Target, the clostridial ribosome maturation factor RimM: MREYITIGKVLCPWGVKGQVKVEPLTDDITRYQKLKSIFVEEDSALKAYDVESVIFLKKRFVVLKLQGIDTVDSAESFRDRYIMVHRKDAVKLPEGHYFICDIIGMEVYNEEDGTLLGRIKDVMKTGANDVYVVELESGRELLIPAIREVVKSIDIENKKMAVKLMEGML

Starting design, a 72-residue minibinder: MSLQEKMYKVFMGILELYEDKEGEYFEAFRIAQKFARADSKEEKEKYLEQLEEMLKEAQKEYNEVLSSILNQ

Structure prediction before any mutation:
Amino acid sequence: MREYITIGKVLCPWGVKGQVKVEPLTDDITRYQKLKSIFVEEDSALKAYDVESVIFLKKRFVVLKLQGIDTVDSAESFRDRYIMVHRKDAVKLPEGHYFICDIIGMEVYNEEDGTLLGRIKDVMKTGANDVYVVELESGRELLIPAIREVVKSIDIENKKMAVKLMEGML
Amino acid sequence: MSLQEKMYKVFMGILELYEDKEGEYFEAFRIAQKFARADSKEEKEKYLEQLEEMLKEAQKEYNEVLSSILNQ
Repeated sequence: MREYITIGKVLCPWGVKGQVKVEPLTDDITRYQKLKSIFVEEDSALKAYDVESVIFLKKRFVVLKLQGIDTVDSAESFRDRYIMVHRKDAVKLPEGHYFICDIIGMEVYNEEDGTLLGRIKDVMKTGANDVYVVELESGRELLIPAIREVVKSIDIENKKMAVKLMEGML
Repeated sequence: MSLQEKMYKVFMGILELYEDKEGEYFEAFRIAQKFARADSKEEKEKYLEQLEEMLKEAQKEYNEVLSSILNQ
């Protein structure tokens, strides 16, 4: 089980003082307001950054100002990086809800015959159900809804997901 | 914006408007899968156009509901 939970992805610099615009990868973005520090993977190690301020952009984005990141150039180095917190500091999720980082990289199996379909490469957050992006062995994508009719089991420890595909979904 | 990025944007818009309409919801996934399996840019554009029309219909239905509520 991972010690760190991914909570967002940096999209781009925002403003001129070194802020970064973040796409949340959690269900409850209001938890960003309580953040005191985050972690970013740099050169195969995690580096901590203190959070100076949090701004919510209406529907779906968060702007973070990180201590020591004071210019557009330094903010640019964060583009496409994931931000994380310790698992102990992550919100407790309701039954049937999962952290994105626990989902990314899971092997996806067809529940009916046990065949490997592919691996989760991304999760698309909607106002409704999430969509899992599966990279098939062919390199093509399969989009599946994260609903109980389709996702039959999730085994976080073994990184396996079993799905029941409906006609036309494959 | 790439063809793939445009497809995702349109697809996500459909899903948000049709979350309570199971048939249309799954039809969006079927069309997106046809887009993913298409071998040519021309075929991908064909399926994107189908998704765009689906989004347009979803928006029309949403606006009709909104108009009904505002006229009460």

The site on RimM includes strand residues Met124, Val131 and Arg140 to Pro145, along with loops around Thr126 and Met169. The binder meets it mainly through its first two helices. All structures and binding changes here come from computation, and none has been measured in the lab.

## Q4T

Does Q4T make the binder–target association less stable?

Prediction: Yes, association becomes less stable, so the starting design remains the baseline. In the binder's first helix, Gln4 only grazes the target's Glu141. The mutant cannot be placed reliably, so contacts do not explain the loss, though threonine is shorter and generally less suited to helices.

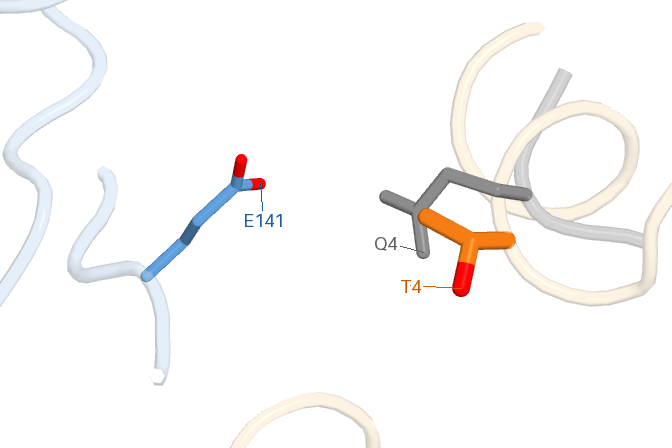
Q4T beside target Glu141, with the old side chain in gray, the new one in orange and the target residue in blue. Throughout, dashed lines are the polar contacts of just the one model drawn; the description keeps to bonds found in a majority of the models.

## L15F

Tighter or looser binding after L15F?

Prediction: Much looser, and the baseline keeps leucine. Binder Leu15, in the first helix, lightly brushes the target's Val131. With phenylalanine, no dependable bound arrangement emerges. The rigid ring may be too bulky here, but the light original contact cannot establish that.

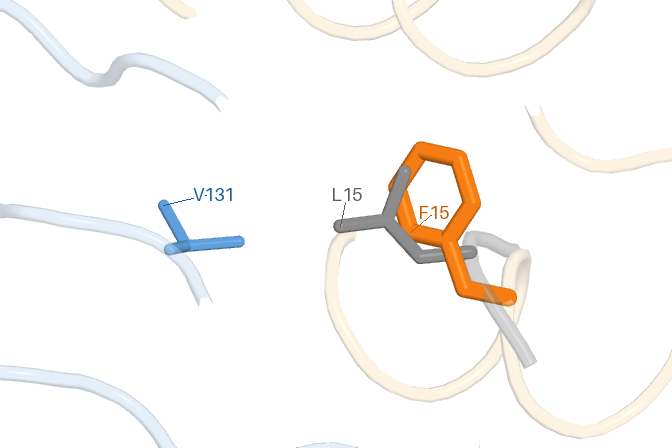
L15F near target Val131, with the mutant laid onto the earlier design's pose.

## Q33N

Which binds the target more strongly, the Q33N mutant or the baseline?

Prediction: The mutant appears far stronger and becomes the baseline. In the binder's second helix, Gln33 rests against target Leu142 and Met169. Asparagine, one carbon shorter, keeps the Met169 contact, packs against Leu143 instead of Leu142, and hydrogen-bonds to the Leu143 backbone. The shorter side chain probably puts its amide at a suitable distance from the target strand.

Elsewhere, binder Tyr8 gains contact with target Leu143, and binder Arg37 trades a hydrogen bond to the target backbone at Leu170 for one at Met169.

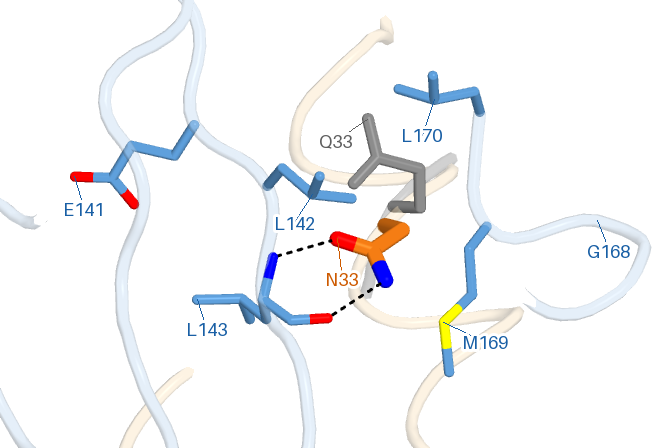
Q33N among target residues including Leu142, Leu143 and Met169.

## A36L

With A36L, does the binder become less sticky toward the target?

Prediction: No, it becomes stickier, and A36L joins Q33N in the baseline. Ala36, in the binder's second helix, touches only target Glu141. Leucine keeps that contact and also reaches Leu143. Covering more of this hydrophobic target residue plausibly accounts for the gain, even though binder Tyr8 loses contact with target Met124.

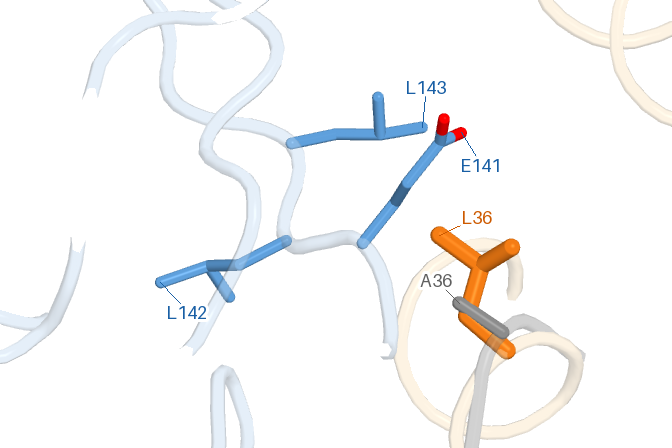
A36L beside target Glu141, Leu142 and Leu143.

## S40T

Would S40T tighten or loosen the grip on the target?

Prediction: Neither, likely, so serine stays. Ser40 lies in a binder loop, and neither it nor threonine makes lasting contact with RimM. The added methyl group seems to have nothing to engage.

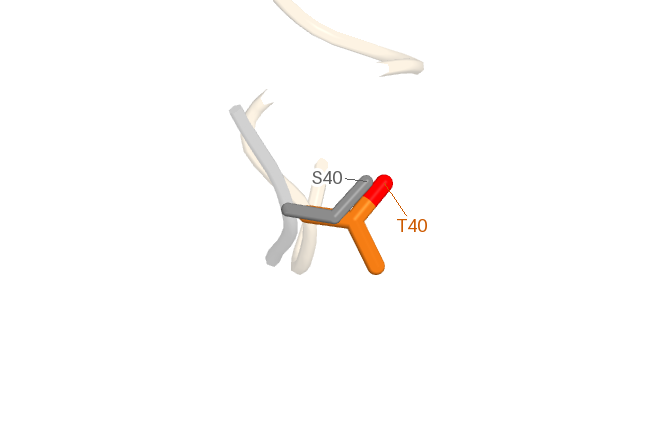
S40T, with no target residue close enough to draw.

## F29K

Weaker or stronger: the binder with F29K?

Prediction: Far weaker, and the substitution is dropped. From the binder's second helix, Phe29 covers a hydrophobic patch of target Val131, Leu143, Ile144 and Pro145. The mutant has no trustworthy placement. Lysine presumably gives up the ring's broad packing while bringing a charge to a nonpolar surface.

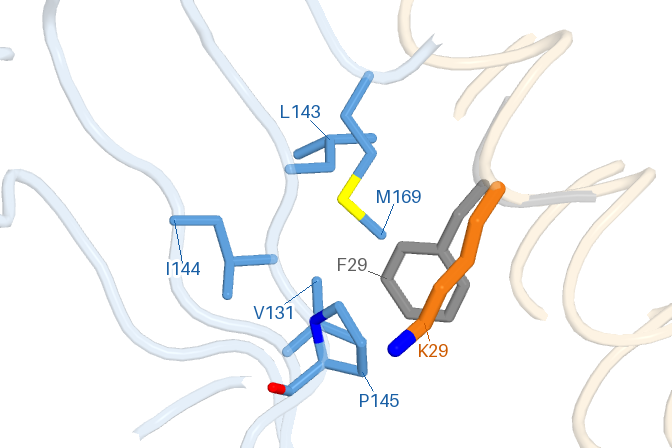
F29K laid onto the earlier design's pose, near target Val131, Leu143, Ile144 and Pro145.

## G13K

Does G13K make the association less stable?

Prediction: No, stability is about the same, and the baseline is unchanged. Position 13 is in the binder's first helix, but neither glycine nor lysine steadily touches the target, which may be why the extra bulk and charge are tolerated.

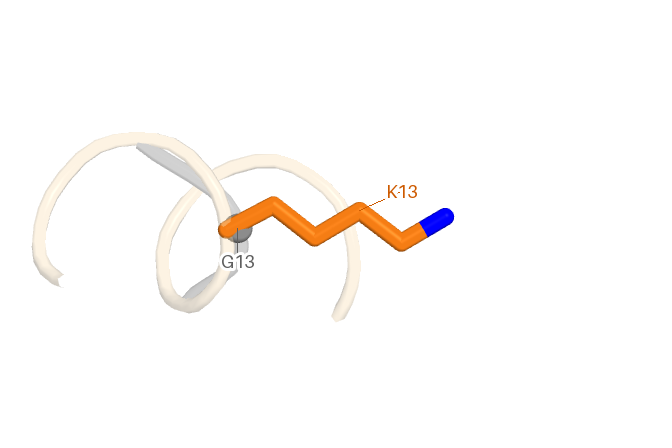
G13K, with no target residue in drawing range.

## K41R

Tighter or looser binding after K41R?

Prediction: Neither, really, so lysine is retained. This substitution preserves a positive charge in the binder's third helix, where neither side chain has a consistent partner on RimM.

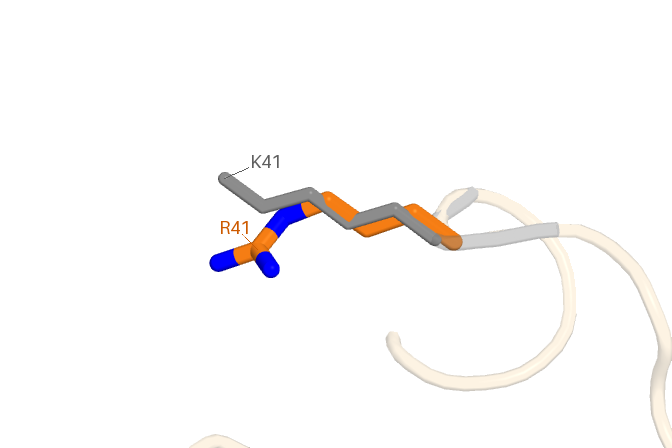
K41R, with no target residue near enough to show.

## M12L

Which binds more strongly, the M12L mutant or the baseline?

Prediction: Neither; they look equivalent, and methionine stays. Met12, in the binder's first helix, lies against target Met124 and Thr126. Leucine keeps only the Met124 contact, suggesting that a shorter hydrophobic side chain suffices here.

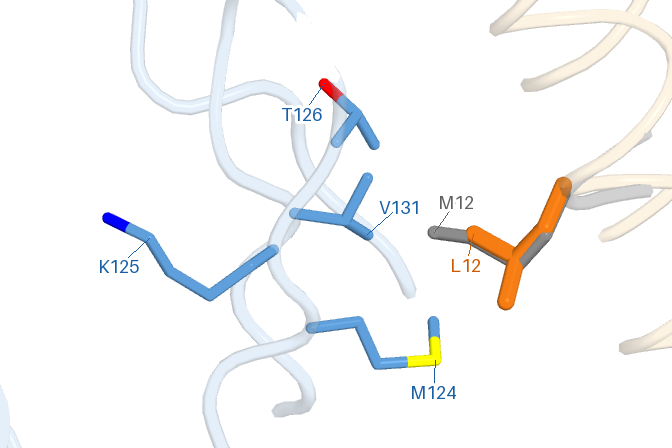
M12L beside target Met124, Lys125, Thr126 and Val131.

## N33I

With N33I, does the binder become less sticky toward the target?

Prediction: Yes, much less sticky, so the baseline keeps Asn33. Isoleucine in this second-helix position touches target Leu142 and Met169, as glutamine does, but its side chain cannot hydrogen-bond to the Leu143 backbone. Binder Arg37 also loses its bond to the target's Met169 backbone, while binder Phe11 gains contact with target Met124. Of the three residues tried here, only asparagine bonds to and packs against Leu143, which likely explains its advantage.

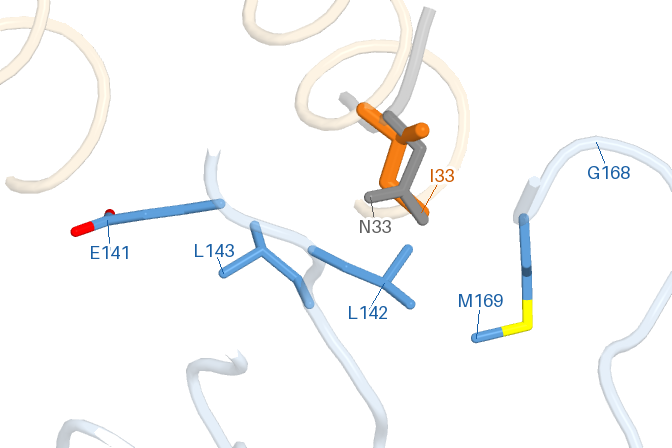
N33I among target residues including Leu142, Leu143 and Met169.

## R37M

Would R37M tighten or loosen the grip?

Prediction: Likely neither, and arginine remains. Arg37, in the binder's second helix, hydrogen-bonds to the backbones of target Gly168 and Met169 and leans on Leu170. Methionine instead packs against target Leu136 and Arg140, and both residues make a backbone hydrogen bond to Arg140. Binder Asn33 also picks up target Leu142. The new packing may offset the lost polar contacts.

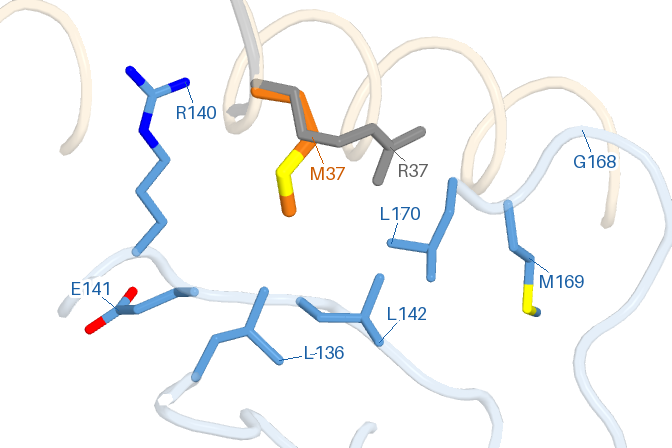
R37M with target Leu136, Arg140 and Gly168 to Leu170 among its neighbors.

## F11Y

Weaker or stronger: the binder with F11Y?

Prediction: Far weaker, so phenylalanine stays. Phe11, in the binder's first helix, sits against target Val131 and Leu143, whereas tyrosine retains only Leu143. Binder Phe29 also loses target Val131, although binder Tyr8 regains target Met124. The added hydroxyl probably suits this nonpolar patch poorly and disturbs how both rings fit.

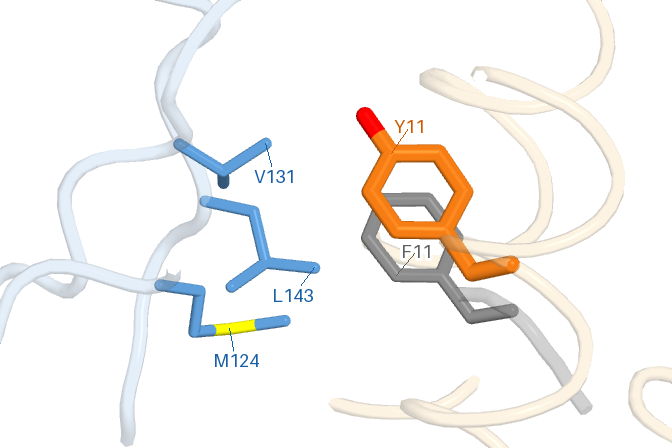
F11Y beside target Met124, Val131 and Leu143.

## Y8W

Does Y8W make the association less stable?

Prediction: Yes, it becomes less stable, and the baseline stands. Tyr8, in the binder's first helix, hydrogen-bonds to target Glu141 and touches Leu143. Tryptophan spreads across target Met124, Val133 and Leu143 but lacks that bond.

Binder Gln4 also loses the hydrogen bond it makes to target Glu141 in the baseline, and binder Met12 and Asn33 part from target Met124 and Met169, respectively. The larger ring's packing seems not to repay these losses.

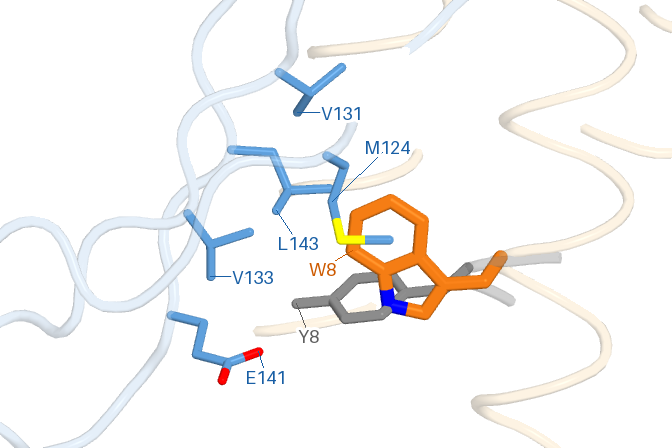
Y8W among target residues including Met124, Val133, Glu141 and Leu143.

## R37V

Tighter or looser binding after R37V?

Prediction: Looser, so Arg37 stays in the binder's second helix. Valine keeps the backbone hydrogen bond to target Arg140 but loses the contacts with Gly168 to Leu170, without methionine's replacement packing. Binder Asn33 gains target Leu142 and loses Met169. Since uncharged methionine is tolerated, reach probably matters more than charge here.

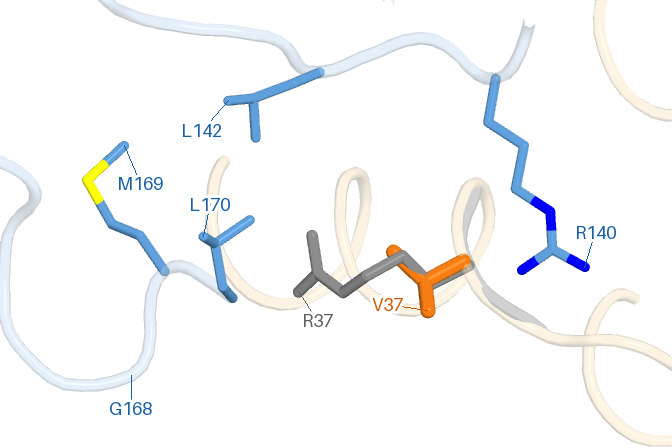
R37V near target Arg140, Leu142 and Gly168 to Leu170.

## K21R

Which binds more strongly, the K21R mutant or the baseline?

Prediction: Neither; they look equivalent, and the baseline keeps lysine. Both side chains are positively charged, and neither maintains contact with RimM from this binder loop.

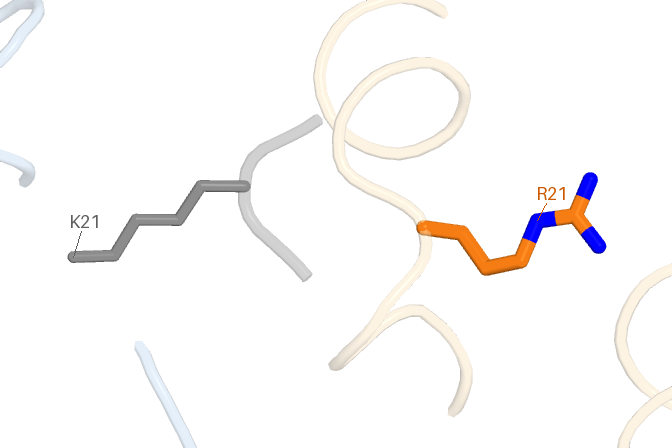
K21R, with the old binder laid onto the new pose and no target residue close enough to draw.

## What does RimM want from a binder?

The best design carries Q33N and A36L and is predicted to bind far more strongly than the start: MSLQEKMYKVFMGILELYEDKEGEYFEAFRIANKFLRADSKEEKEKYLEQLEEMLKEAQKEYNEVLSSILNQ

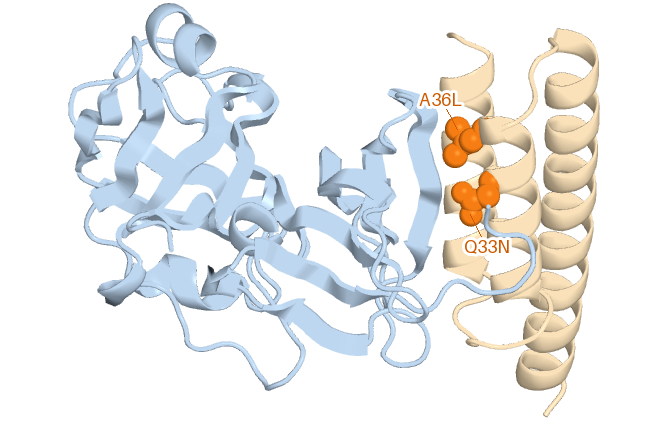
The whole final complex, with the target in pale blue, the binder in pale orange and the Q33N and A36L side chains as orange spheres.

The predictions favor hydrophobic cover around the target's Val131 and Leu143, with phenylalanines at binder positions 11 and 29 and leucine at 36. Beside that core, they favor well-placed hydrogen bonds, from binder Asn33 to the target's Leu143 backbone and from binder Gln4 and Tyr8 to target Glu141. Binder position 37 does best with a long side chain, either arginine or methionine. Position 12 accepts methionine or leucine, and position 15 favors leucine, which touches target Thr126 in the final model.

They disfavor a hydroxyl at binder position 11, lysine at 29, bulkier aromatic residues at 8 or 15, and the beta-branched residues tried at 4, 33 and 37. The substitutions at 13, 21, 40 and 41, which lack steady target contact, leave predicted binding about the same.